# Side-chain substitutions in an antibody Fv against a DUF1289 domain-containing protein

The target is a DUF1289 domain-containing protein: MGLSVAGTAAQVSPCIGICSVTVGDTVCRGCFRTLDDIACWGQLDDTKRQRRLLQRQQMIEQTFHEHFQLLDAQRLFSQWARYIRTPPEPAFAAEAWLHLLQKGAHKIQDPQAYGVRVLPLAQNQSLRQIWRTWRQQLMEELG

The starting Fv, with heavy chain (HC) and light chain (LC) each numbered sequentially: VH: QVQLQQPGSELVRPGASVKLSCKASGYTNLLNNAHWVKQRPGQGLEWIGNIFSYSGGTNYNEKFKRKATLTVDTSSNTAYMELSSLTSEDSAVYFCTVYVFEYWGQGTSVTVSS VL: DVVMTQTPLSLPVSLGDQASISCRSSQSLLRSAGFNNLHWYLQKPGQSPKLLIYKASNRVSGVPDRFSGSGSGTDFTLKISRVEAEDLGVYFCSQSLKGRVTFGGGTKLEIK

None of these binders has been made or assayed; all structures and binding effects are computed predictions.

## Step 1: LC serine 32 to lysine

Changing LC serine 32 to lysine should make binding tighter. In CDR-L1, the serine side chain hydrogen-bonds to target Gln136 and Glu140. Lysine gives up those bonds, keeps a backbone bond to Glu140 and lies against that residue. HC Tyr99 also shifts from target Leu119 toward His65 and Glu66. A longer side chain covering Glu140 may be worth more than serine's small polar contacts. The variant becomes the incumbent, the best design so far and the basis for the next step.

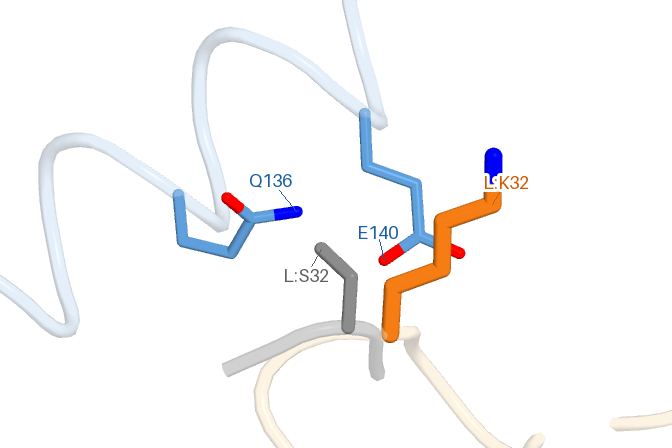
LC serine 32 to lysine, with the old side chain in gray, the new in orange, and target Gln136 and Glu140 in blue. Dashes in these pictures mark polar contacts in a single prediction; the text goes by what most predictions agree on, which may be fewer bonds.

## Step 2: HC glutamate 102 to tyrosine

As a result of changing HC glutamate 102 to tyrosine, predicted affinity increases. The glutamate, in CDR-H3, has no lasting contact with the target, whereas tyrosine rests on target Pro120 and Leu121. An aromatic ring suits these nonpolar loop residues, which probably explains the gain. Nearby, HC Tyr99 returns to target Leu119 and hydrogen-bonds to Gln69, while HC Tyr27 loses its bond to target Arg117. The substitution is kept.

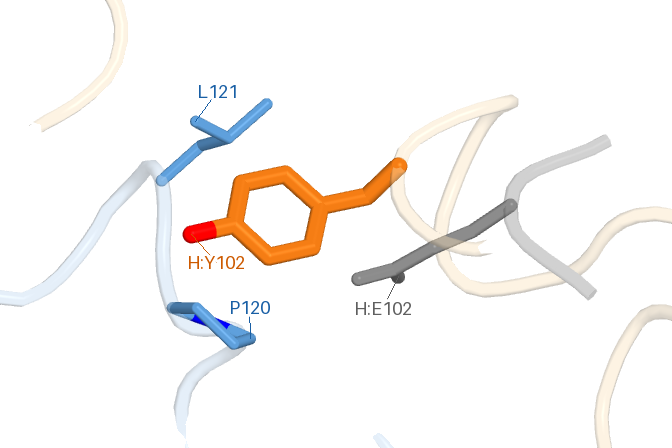
HC glutamate 102 to tyrosine, beside target Pro120 and Leu121.

## Step 3: HC asparagine 32 to glutamine

Grafting HC asparagine 32 to glutamine onto the incumbent improves its modelled grip on the target. At this CDR-H1 position, both amides touch target His65, Gln69 and Leu70 and hydrogen-bond to the Leu70 backbone. The only new contact lies elsewhere, between LC Leu51 and target Leu121, so the local contacts do not explain the benefit of an extra methylene. Glutamine is carried forward.

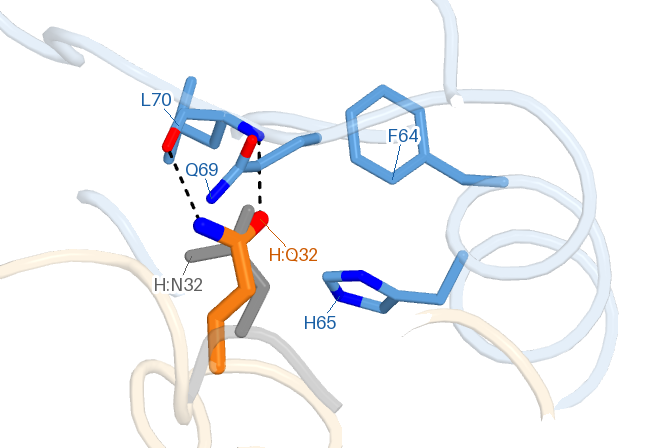
HC asparagine 32 to glutamine, with target Phe64, His65, Gln69 and Leu70.

## Step 4: LC glycine 99 to aspartate

Modelling says that LC glycine 99 to aspartate greatly weakens the interface. The CDR-L3 glycine only grazes target Gln62 and Glu66, while aspartate meets Gln62 and hydrogen-bonds to it. That bond may be outweighed by crowding or lost backbone freedom, and by a carboxylate brought near Glu66. The incumbent stands.

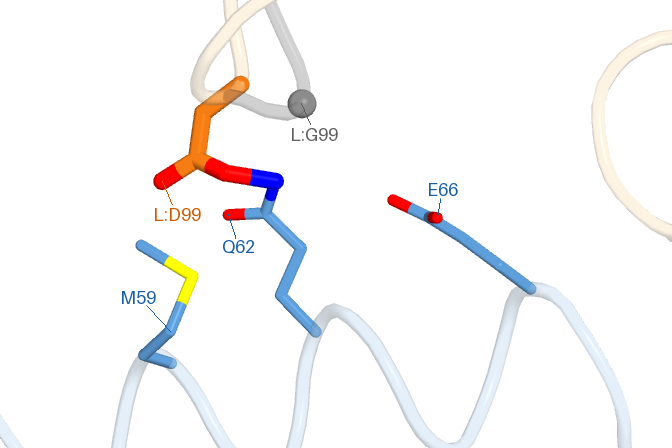
LC glycine 99 to aspartate, with target Met59, Gln62 and Glu66.

## Step 5: HC threonine 28 to proline and LC lysine 32 to arginine

The variant combining HC threonine 28 to proline with LC lysine 32 to arginine shows essentially no change in predicted affinity. In CDR-H1, where threonine has no stable contact, the proline backbone hydrogen-bonds to target Gln69. Arginine preserves lysine's contacts with target Glu140 and adds a salt bridge to Asp25. The new polar contacts may only repay the cost of displacing water, though the two effects cannot be separated. Neither substitution is kept.

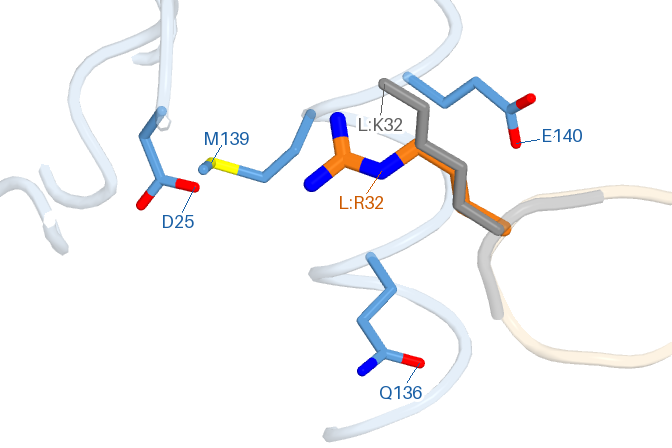
LC lysine 32 to arginine, with target Asp25, Gln136, Met139 and Glu140.

## Step 6: HC tyrosine 99 to arginine

The binder bearing HC tyrosine 99 to arginine is predicted to fall far short of the incumbent. The CDR-H3 tyrosine hydrogen-bonds to target Gln69 and lies against Gln69, Leu119 and Pro120. Arginine keeps the bond but leaves Pro120, as does HC Tyr102, and it places a positive charge near target Arg117. Repulsion and the uncovered proline are likely causes, and new LC contacts with target Gln137 and Glu141 do not compensate. The variant is dropped.

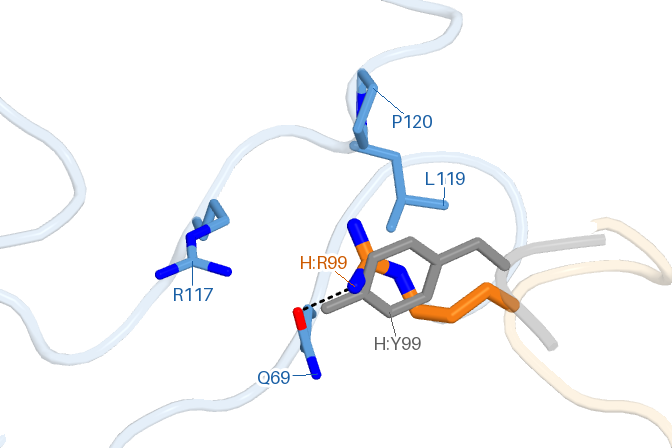
HC tyrosine 99 to arginine, with target Gln69, Arg117, Leu119 and Pro120.

## Step 7: HC tyrosine 54 to arginine

Changing HC tyrosine 54 to arginine should make binding much weaker. This CDR-H2 tyrosine spans target Leu70 and Pro90. Arginine retains only Leu70, and HC Gln32 loses touch with target Gln69. A charged, strongly hydrated group seems a poor cover for this nonpolar patch. The incumbent is unchanged.

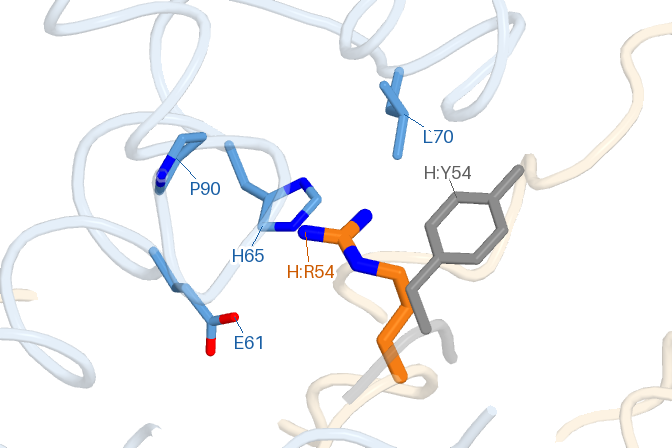
HC tyrosine 54 to arginine, with target Glu61, His65, Leu70 and Pro90.

## Step 8: HC phenylalanine 52 to aspartate

As a result of changing HC phenylalanine 52 to aspartate, computed affinity drops sharply. The CDR-H2 ring lies across target Glu61, Gln62 and His65 on a helix. The variant cannot be placed reliably on the target, so its contacts are unknown. Plausibly, it suffers from both losing a broad packing surface and setting an acid beside Glu61. Phenylalanine stays.

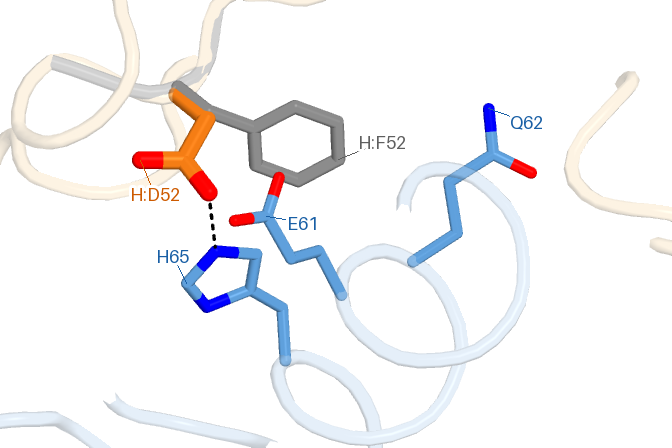
HC phenylalanine 52 to aspartate, with target Glu61, Gln62 and His65.

## Step 9: HC asparagine 33 to aspartate

Grafting HC asparagine 33 to aspartate onto the incumbent is expected to loosen its grip severely. Either residue touches target His65 from CDR-H1, and LC Phe35 even gains a contact with target Gln137, so contacts do not account for the loss. With shape almost unchanged, charge is the likely cause: His65 lies between Glu61 and Glu66 on an acidic helix. Asparagine is retained.

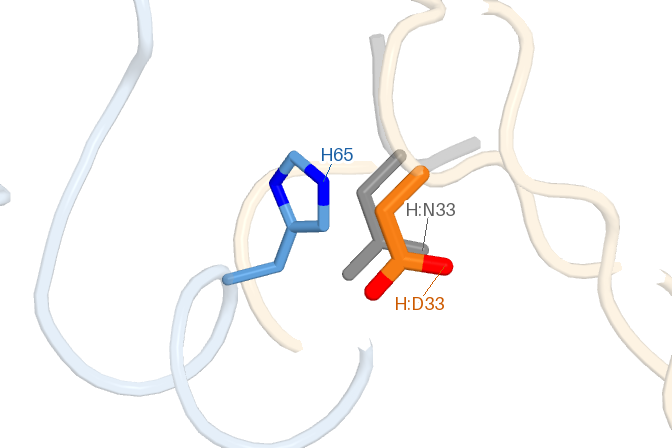
HC asparagine 33 to aspartate, beside target His65.

## Step 10: HC serine 55 to aspartate

Modelling indicates that HC serine 55 to aspartate leaves the interface far weaker. The CDR-H2 serine hydrogen-bonds to target Glu61 and touches Ala91. No dependable bound structure emerges for the variant. A hydroxyl can donate a hydrogen bond to glutamate, whereas a second carboxylate would presumably repel it. The substitution is rejected.

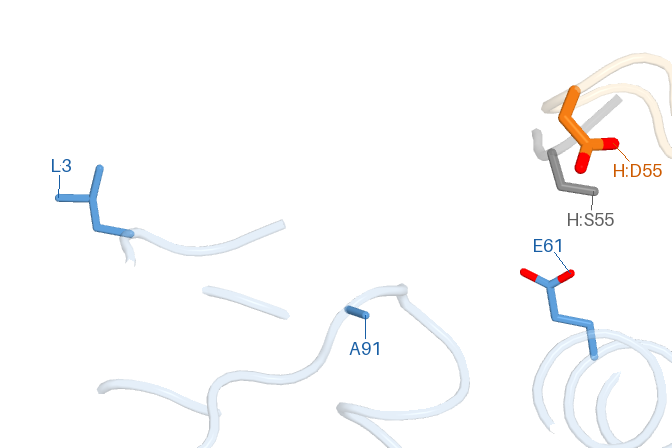
HC serine 55 to aspartate, with target Leu3, Glu61 and Ala91.

## Step 11: LC glycine 99 to asparagine

The variant LC glycine 99 to asparagine, assessed against the target, shows a loss in predicted affinity. Like aspartate, asparagine replaces glycine's glancing contact with packing and a hydrogen bond at target Gln62. Since the neutral amide also loses, though less heavily, a side chain of this size seems costly in itself, with negative charge adding a further penalty. Glycine remains.

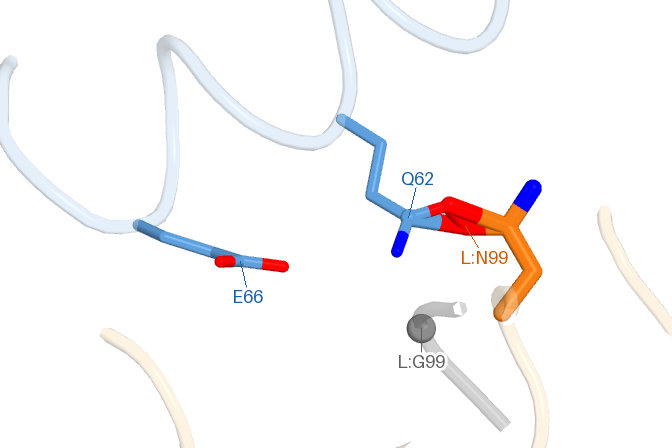
LC glycine 99 to asparagine, with target Gln62 and Glu66.

## Step 12: LC lysine 32 to leucine

The binder bearing LC lysine 32 to leucine is expected to perform like the incumbent. Leucine preserves the packing and backbone bond at target Glu140 and also touches Gln136. Its similarity to lysine suggests that the advantage over serine comes from aliphatic bulk and needs no positive charge. Lysine is retained.

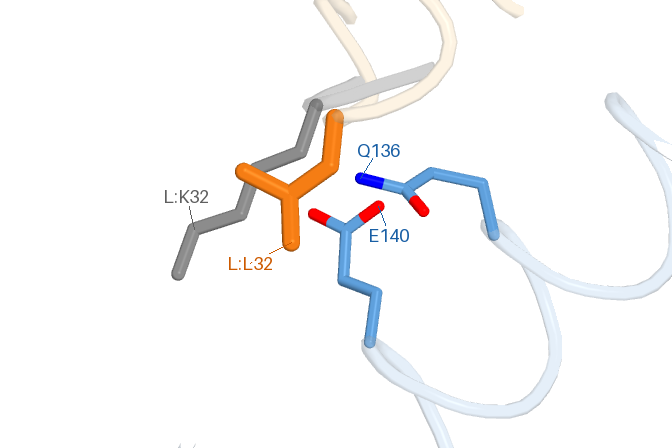
LC lysine 32 to leucine, with target Gln136 and Glu140.

## Step 13: HC asparagine 59 to leucine and LC tyrosine 54 to proline

Introducing HC asparagine 59 to leucine together with LC tyrosine 54 to proline should make binding much weaker. HC position 59, in CDR-H2, only brushes target Gln62 with either residue. The LC framework tyrosine, however, rests on target Leu121 and hydrogen-bonds to its backbone, while proline scarcely reaches it. Among other shifts, LC Leu51 leaves target Leu121 and HC Tyr54 trades target Pro90 for Ala73. Disruption around Leu121 is a plausible cause, but neither substitution is tested alone. Both are discarded.

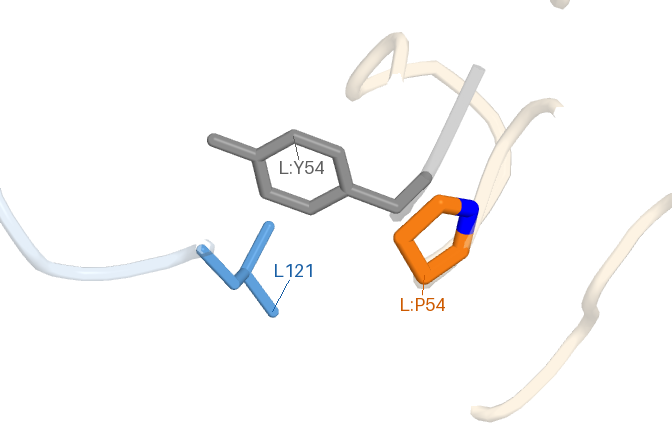
LC tyrosine 54 to proline, beside target Leu121.

## Step 14: HC tyrosine 54 to leucine and HC tyrosine 99 to leucine

As a result of changing HC tyrosine 54 to leucine and HC tyrosine 99 to leucine, predicted affinity increases. HC Leu54 preserves the contacts with target Leu70 and Pro90. HC Leu99 keeps target Pro120 but gives up Leu119 and Gln69, including the hydrogen bond, and HC Gln32 also leaves Gln69. A thinner set of contacts does not explain the gain, and neither leucine can take the credit alone. Still, both keep the proline contacts that arginine loses at the same positions, which suggests a preference for uncharged, hydrophobic side chains. The pair enters the incumbent.

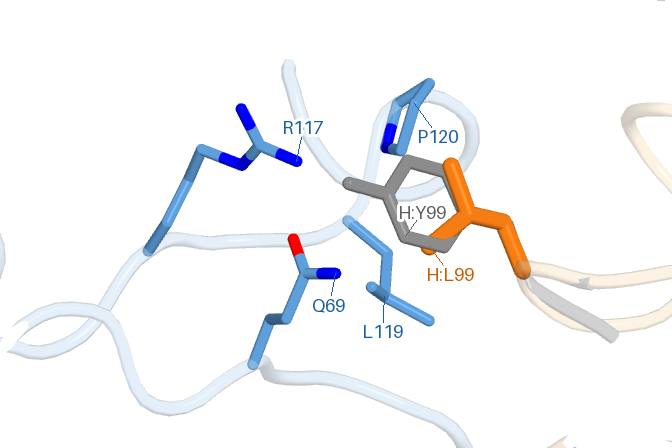
HC tyrosine 99 to leucine, with target Gln69, Arg117, Leu119 and Pro120.

## Step 15: LC arginine 31 to valine

Grafting LC arginine 31 to valine onto the incumbent leaves its computed grip about the same. The CDR-L1 arginine forms salt bridges with target Glu140 and Glu141, whereas valine hardly reaches Glu140. These ion pairs appear to contribute little overall, perhaps because water solvates the separated charges equally well. Arginine stays.

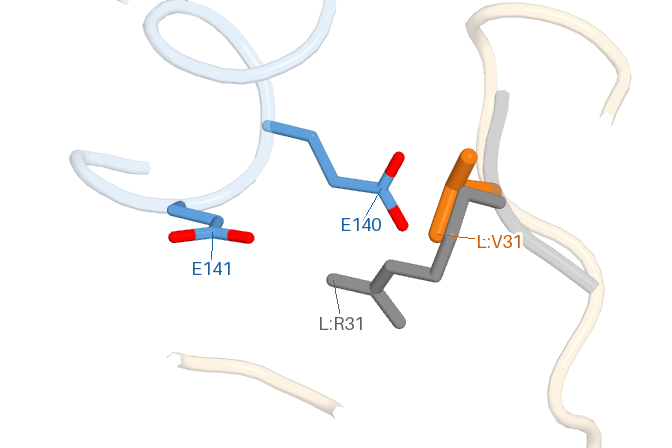
LC arginine 31 to valine, with target Glu140 and Glu141.

## Step 16: LC phenylalanine 35 to tyrosine

Modelling says that LC phenylalanine 35 to tyrosine leaves the interface about as strong as before. Either ring sits against target Thr133 from CDR-L1, and the added hydroxyl finds no partner on the target. The substitution is not adopted.

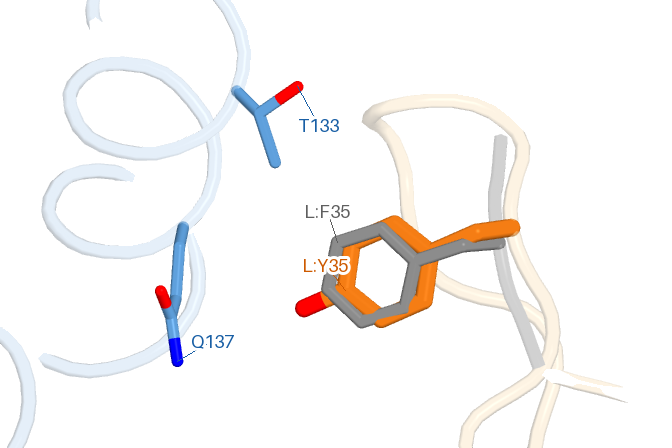
LC phenylalanine 35 to tyrosine, with target Thr133 and Gln137.

## Step 17: HC leucine 99 to methionine

The variant HC leucine 99 to methionine shows no appreciable change in predicted affinity. Methionine keeps target Pro120 and extends to Gln69 and Leu119. The wider contact may be offset by the cost of ordering a flexible side chain, or covering Pro120 may be enough. Leucine is retained.

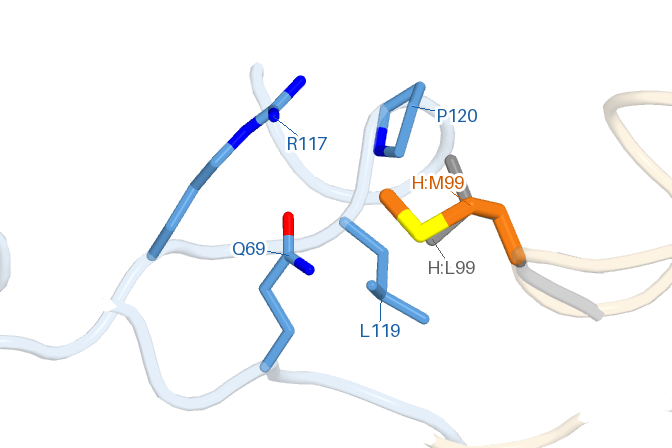
HC leucine 99 to methionine, with target Gln69, Arg117, Leu119 and Pro120.

## The resulting design

The best design overall is the incumbent from step 14, which is predicted to bind far better than the starting Fv. It carries LC serine 32 to lysine and, on HC, asparagine 32 to glutamine, tyrosine 54 to leucine, tyrosine 99 to leucine and glutamate 102 to tyrosine.

Its sequence: VH: QVQLQQPGSELVRPGASVKLSCKASGYTNLLQNAHWVKQRPGQGLEWIGNIFSLSGGTNYNEKFKRKATLTVDTSSNTAYMELSSLTSEDSAVYFCTVLVFYYWGQGTSVTVSS VL: DVVMTQTPLSLPVSLGDQASISCRSSQSLLRKAGFNNLHWYLQKPGQSPKLLIYKASNRVSGVPDRFSGSGSGTDFTLKISRVEAEDLGVYFCSQSLKGRVTFGGGTKLEIK

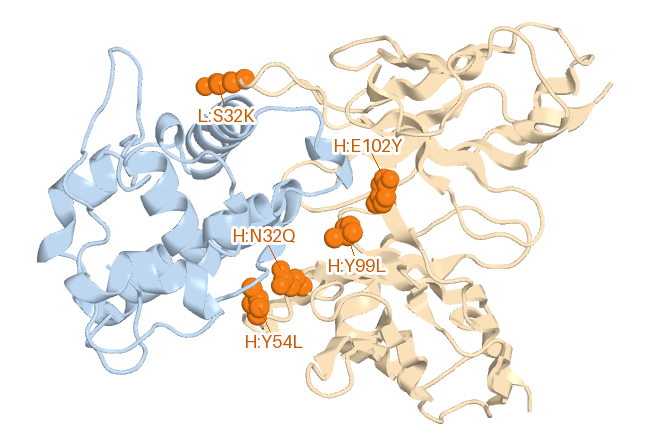
The whole final complex, with the target in pale blue, the binder in pale orange and side chains that differ from the start as orange spheres.

## What this target wants from a binder

The predictions favor hydrophobic cover for the target's loops. Target Pro120 and Leu121 are held by HC Leu99 and Tyr102 together with LC Leu51, Tyr54 and Val60, and methionine serves equally at HC 99. Target Leu70 and Pro90 take a nonpolar partner at HC 54, while glutamine is preferred to asparagine at HC 32, which bonds to the Leu70 backbone.

Along the acidic helix from target Glu61 to Glu66, the predictions favor neutral residues: a ring at HC 52, a hydroxyl at HC 55, an amide at HC 33 and glycine at LC 99. The helix from target Thr133 to Glu141 is more permissive. Lysine or leucine supplies the bulk favored at LC 32, either phenylalanine or tyrosine fits LC 35, and the salt bridges of LC Arg31 appear dispensable.

The changes to avoid are aspartate facing the Glu61 helix, asparagine at LC 99, arginine at HC 54 or 99 and, probably, proline in place of LC Tyr54. An added hydrogen bond or salt bridge is by itself a poor guide to predicted affinity here, and covering the nonpolar loops without misplacing a charge is a better one.